Student: The target is bacterial integration host factor subunit alpha: MTKADIIESVYEKVGFSKKEAAEIVEMVFDTIKETLERGEKIKISGFGNFIVRDKKSRVGRNPQTGEEIEISARRVLTFRPSQVLKNALNGGVSDETEGADDDDDDEEGEGDE

The starting design is a 67-residue minibinder: SDMMLFFLAGLLVVFARRTPNRRALRLARRLHQRIIREAEKKDSNEARFIIKYAKENLSIAERKLAQ

What does the site look like?

Tutor: It is largely hydrophobic, with charged edges. Binder helix 1 lays Phe7, Leu8, Leu11 and Leu12 across target residues including Ile6, Ile24, Val28, Ile44 and Phe47. Helix 2 covers the target's Val14 and Phe16 and forms salt bridges with its Glu20 and Glu23. Helix 3 rests near target Gly46 and Val84. All structures and binding effects here come from computation, not measurement. Each design modifies the template, meaning the best design so far.

Student: What does Phe15→His do in helix 1?

Tutor: It is expected to enhance affinity, and it enters the template. Phenylalanine simply rests against target Thr31. Histidine hydrogen-bonds to that threonine and to the backbone of target Met27, against which it also packs. This spot seems to suit a ring with polar atoms.

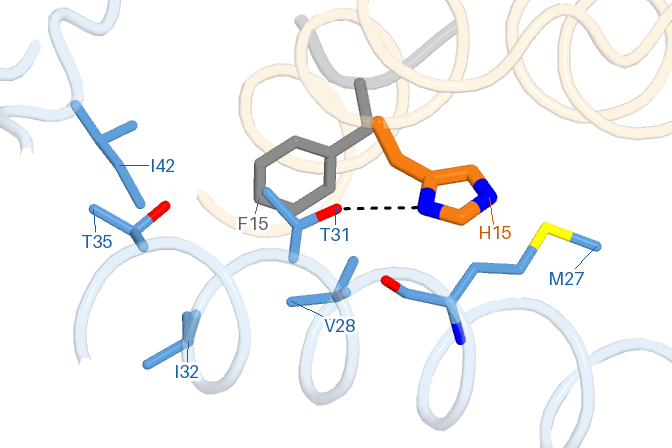
Phe15→His near target Met27 and Thr31, with the old side chain gray, the new one orange and target residues blue. Only one of the repeated predictions is pictured each time, with dashes for its possible hydrogen bonds; only those that persist from model to model count as bonds in the text.

Student: What about Leu8→Arg in helix 1 with Asn45→Met in helix 3?

Tutor: The pair is expected to reduce affinity sharply, so the template stays. Leu8 touches target Ile6 and Val28, while Asn45 has no steady partner. The new design cannot be placed reliably on the target. Burying a charge among hydrophobic groups is a plausible cause, though the replacements are not separated.

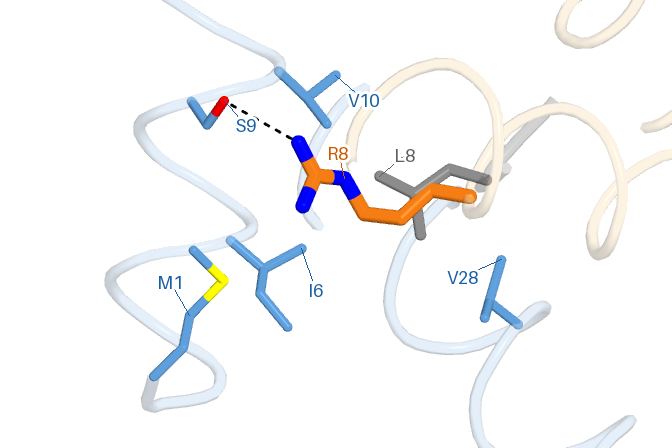
Leu8→Arg with target Ile6, Val10 and Val28.

Student: And Leu12→Met in helix 1 with Arg30→Ala in helix 2?

Tutor: Predicted affinity falls, and neither is kept. Methionine retains leucine's contact with target Ile24 but trades target Met27 for Val28. Alanine still touches target Phe16 but loses arginine's salt bridge to Glu20. The binder's His15 and Arg34 also lose hydrogen bonds to the target backbone, so several losses may contribute.

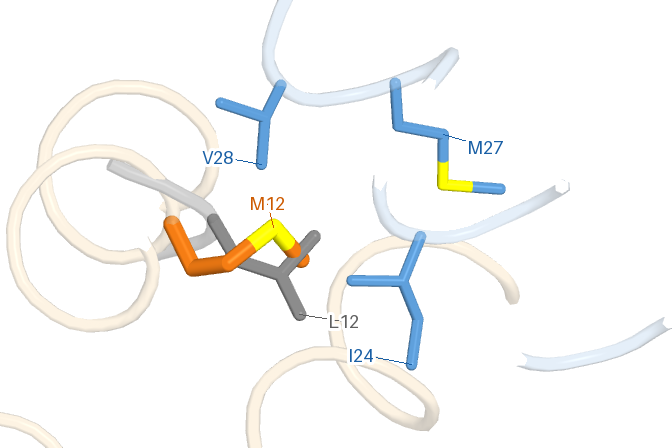
Leu12→Met beside target Ile24, Met27 and Val28.

Student: How do Met4→Phe in helix 1 and Phe49→Tyr in helix 3 fare?

Tutor: They are expected to leave affinity about the same, and the template stands. Either residue at position 4 meets target Met1 and Ile6. Tyr49 keeps the ring's packing and adds hydrogen bonds to the backbone of target Gly46 and Leu85. Those may only repay the cost of taking a hydroxyl out of water.

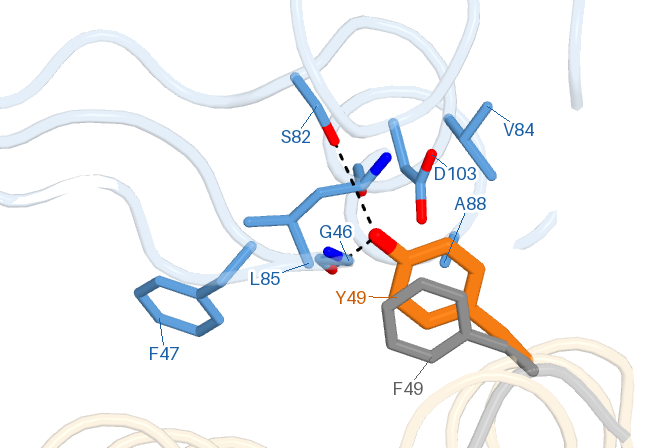
Phe49→Tyr among target Gly46, Val84, Leu85 and Ala88.

Student: What happens with Asn45→Glu alone?

Tutor: No real change in affinity is predicted, so it is set aside. The template's asparagine has no lasting contact, and glutamate only grazes target Gly91, apparently giving its charge little to do.

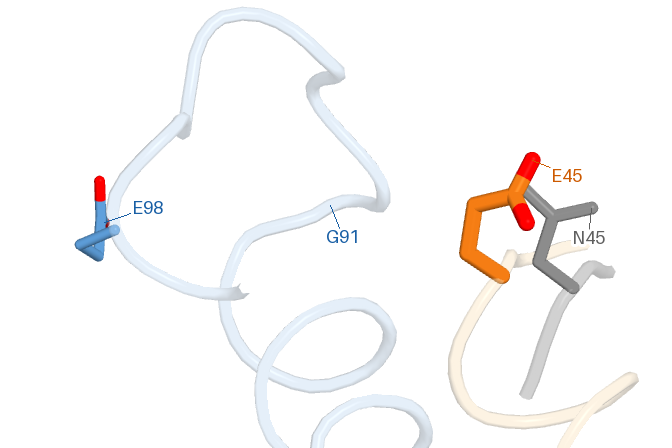
Asn45→Glu with target Gly91 and Glu98.

Student: What of Leu12→Tyr with Arg23→Tyr in helix 2?

Tutor: This design is expected to reduce affinity and is dropped. In the template, Leu12 sits against target Ile24 and Met27, and Arg23 pairs with target Glu23. The new arrangement is too uncertain to read. Crowding at position 12 or losing the salt bridge could be responsible.

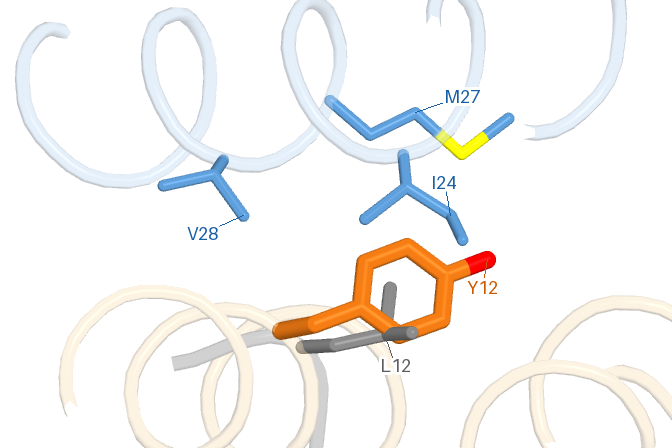
Leu12→Tyr near target Ile24, Met27 and Val28.

Student: And the binder's Val14→Ala, in helix 1, with Arg30→Met?

Tutor: Reduced affinity is expected, so the template holds. Valine reaches target Thr31 and Ile42, whereas the shorter alanine has no steady contact. Met30 stays against target Phe16 but cannot form the salt bridge to Glu20. Both designs removing that bridge fare worse, which suggests it matters, although each carries another replacement.

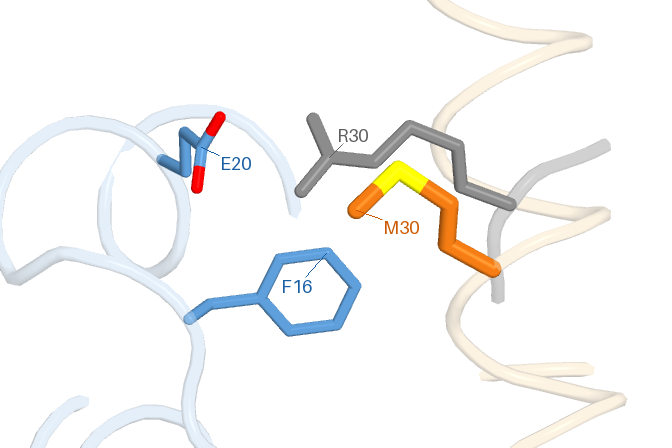
Arg30→Met beside target Phe16 and Glu20.

Student: What does Tyr53→Phe do in helix 3?

Tutor: Predicted affinity is essentially level, and tyrosine stays. The ring's contacts shift from target Ser45 and Gly46 to Gly46 and Val84, and binder Glu56 loses its hydrogen bond to that serine. The tyrosine hydroxyl appears dispensable.

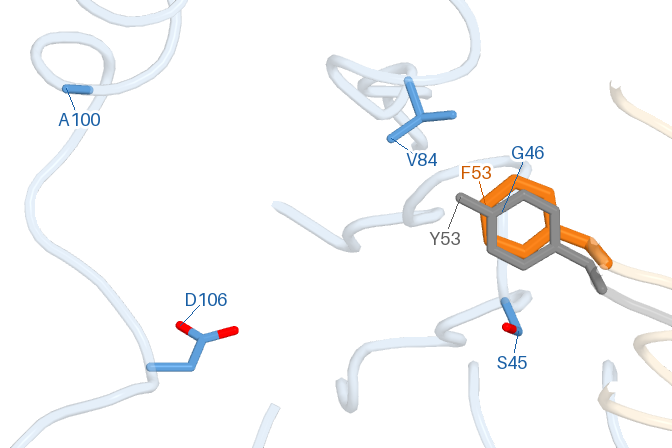
Tyr53→Phe with target Ser45, Gly46 and Val84.

Student: How about Leu31→Phe and Glu38→Arg, both in helix 2?

Tutor: Together they are expected to enhance affinity, and both join the template. Leucine touches target Val14 and Phe16; the larger ring also reaches Val10 and Ile24 in that hydrophobic patch. Glu38 has no stable partner, but Arg38 lies along target Lys13 and hydrogen-bonds to its backbone. Either gain might outweigh the loss of binder Arg34's hydrogen bond to the backbone of target Val14.

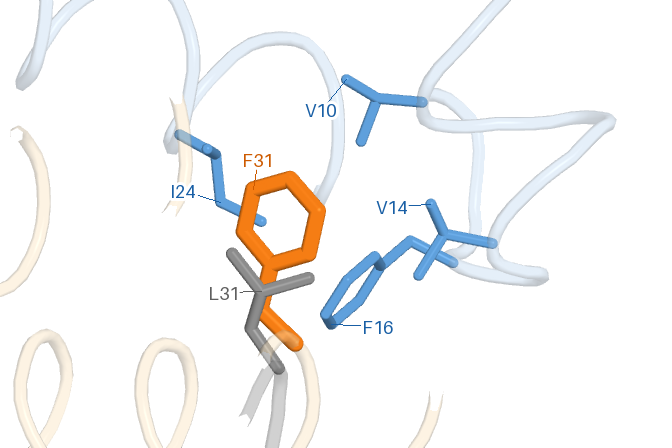
Leu31→Phe among target Val10, Val14, Phe16 and Ile24.

Student: What about Leu8→Ile with Arg48→Lys in helix 3?

Tutor: Affinity is expected to hold steady, and neither is adopted. Isoleucine keeps leucine's contact with target Ile6 and adds Val28, preserving the hydrophobic character. Neither residue at position 48 engages the target consistently.

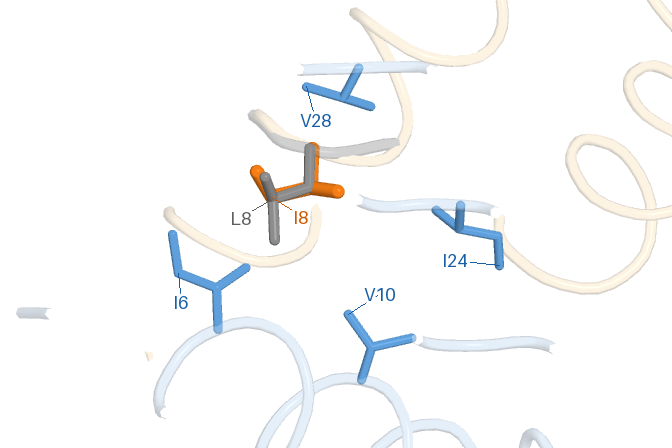
Leu8→Ile near target Ile6 and Val28.

Student: And Gly10→Ala in helix 1 with Pro20→Gly in the following loop?

Tutor: Enhanced affinity is predicted, making this the template. Alanine's methyl group meets target Ile44, where glycine makes no steady contact, and alanine generally favors helices. Position 20 has no regular partner either way, but could affect the loop's shape, so the credit cannot be assigned.

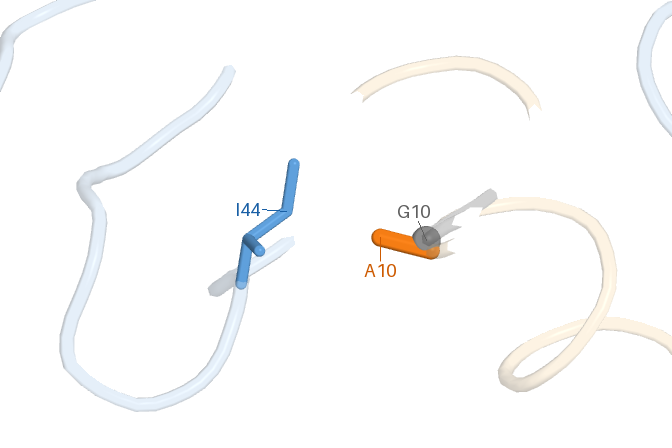
Gly10→Ala beside target Ile44.

Student: What follows from Asn21→Tyr in that loop with Phe49→Trp?

Tutor: Expected affinity hardly moves, so the template is unchanged. Both residues at position 21 merely brush target Met27. Tryptophan hydrogen-bonds to the backbone of target Gly46 and exchanges packing against Leu85 and Ala88 for Gly46 and Phe47, which looks like an even trade.

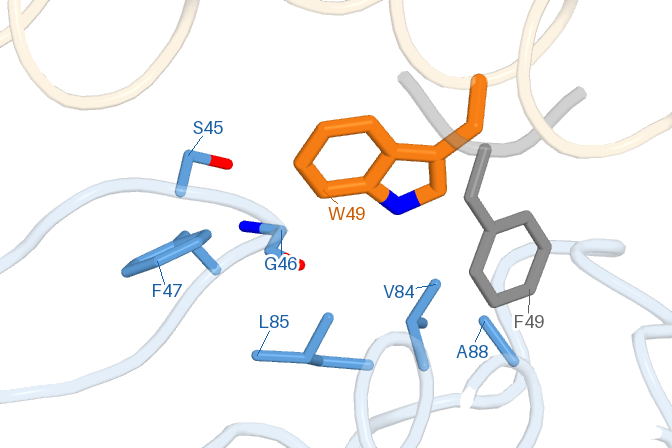
Phe49→Trp with target Gly46, Phe47, Val84 and Leu85.

Student: How do His15→Met and Arg18→Tyr fare in helix 1?

Tutor: They are expected to reduce affinity and are discarded. Methionine touches target Met27 and Thr31 but lacks histidine's hydrogen bond to the threonine. Tyrosine gives up arginine's light contacts around target Thr35 and Glu40. The binder's Ala10, Leu11 and Leu12 also lose some packing, so the polar residues may help seat this helix.

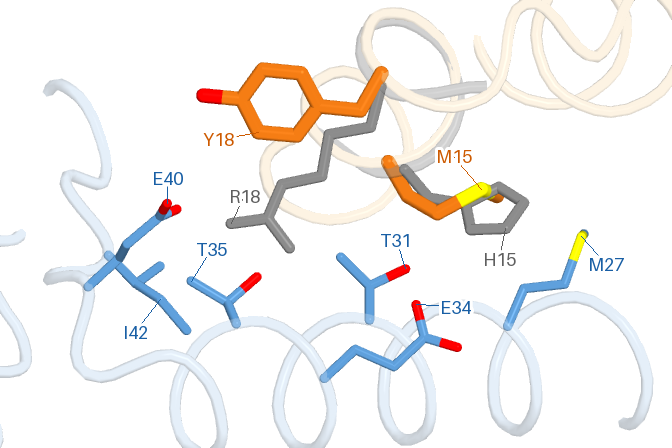
His15→Met and Arg18→Tyr near target Met27, Thr31, Thr35 and Glu40.

Student: What about Leu11→Lys in helix 1 with Phe31→His?

Tutor: A large reduction in affinity is expected, and the template is retained. Leu11 nestles against target Val28, Ile32 and Ile42, while Phe31 covers the patch around target Phe16. No dependable bound structure emerges for the new design. Charged or polar groups probably suit these oily surfaces poorly, though their separate effects are unknown.

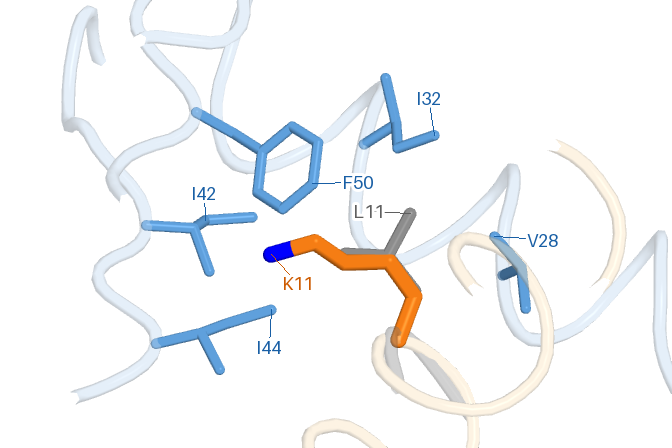
Leu11→Lys among target Val28, Ile32, Ile42 and Ile44.

Student: And Arg18→Lys?

Tutor: It is predicted to leave affinity much as it is, so arginine remains. Lysine turns glancing contacts into a hydrogen bond with target Thr35 and a salt bridge with Glu40. Those contacts alone don't explain the lack of gain.

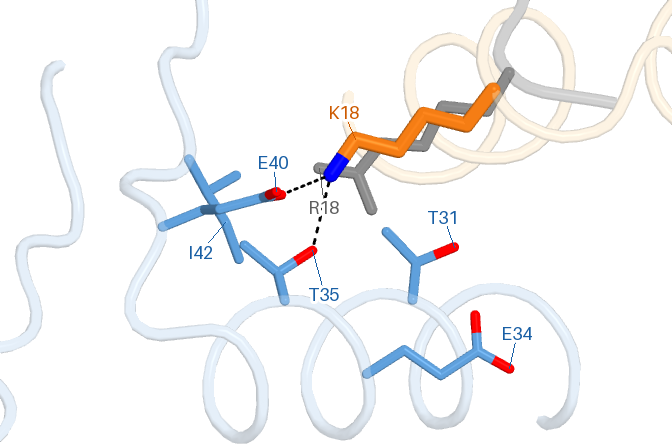
Arg18→Lys with target Thr35 and Glu40.

Student: What does Arg23→Tyr do by itself?

Tutor: Similar affinity is expected, and it is not carried forward. The salt bridge to target Glu23 gives way to a hydrogen bond, with packing against that residue and target Met27. This points to Leu12→Tyr as the likelier problem in the earlier pair, though the template has since changed.

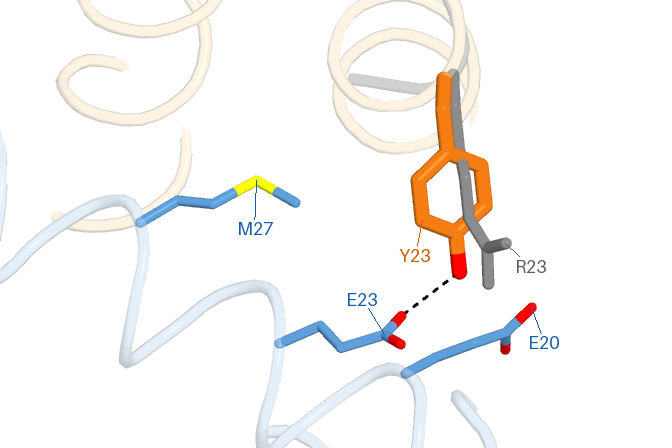
Arg23→Tyr beside target Glu23 and Met27.

Student: What happens with Phe7→Ala in helix 1?

Tutor: It is expected to enhance affinity greatly, and it joins the template. Phenylalanine contacts target Ile44 and Phe47; alanine keeps only Phe47. Elsewhere, binder Val14 gains target Ile42 and binder Asn45 gains target Ala88, while binder Leu11 loses target Ile32. Removing the bulky ring may let the helices settle more comfortably, but the contacts don't fully account for so large an effect.

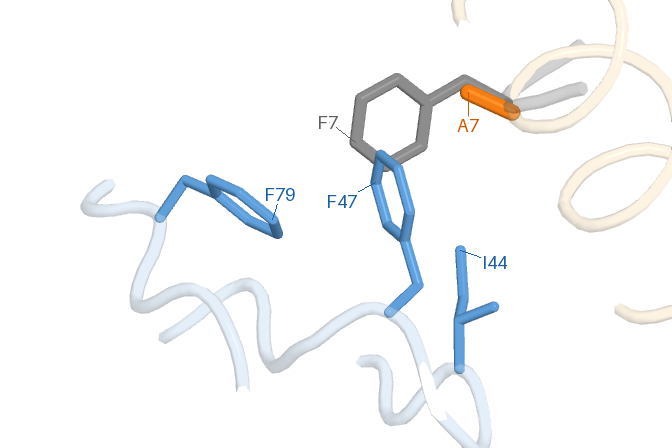
Phe7→Ala near target Ile44, Phe47 and Phe79.

Student: Which design comes out best overall?

Tutor: That one, with this sequence: SDMMLFALAALLVVHARRTGNRRALRLARRFHQRIIRRAEKKDSNEARFIIKYAKENLSIAERKLAQ

It carries Phe7→Ala, Gly10→Ala, Phe15→His, Pro20→Gly, Leu31→Phe and Glu38→Arg, and its predicted affinity is far above that of the start.

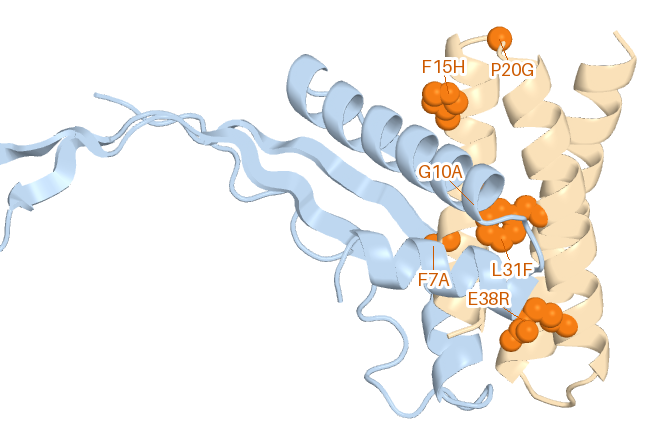
The whole final complex, with the target pale blue, the binder pale orange and side chains that differ from the start as orange spheres.

Student: So what does this target want from a binder?

Tutor: The predictions favor a hydrophobic center with carefully matched sizes. That means aliphatic side chains at binder positions 8, 11, 12 and 14, and a small one at 7, facing target Phe47. Ala10 against target Ile44 and Phe31 in the patch around target Phe16 also look favorable, though each is supported only as part of a pair. On helix 3, positions 49 and 53 cover target Gly46 and Val84 and accept more than one kind of aromatic ring.

Around that center, the predictions favor His15 hydrogen-bonding to target Thr31 and the Met27 backbone, and probably Arg30 pairing with target Glu20 and Arg38 reaching the backbone of target Lys13. Binder positions 18, 23 and 45 allow some variation, and extra polar contacts do not automatically help. The changes to avoid appear to be charged or polar side chains at 8, 11 or 31, bulky rings at 7 or 12, and loss of the polar interactions at 15 and 30.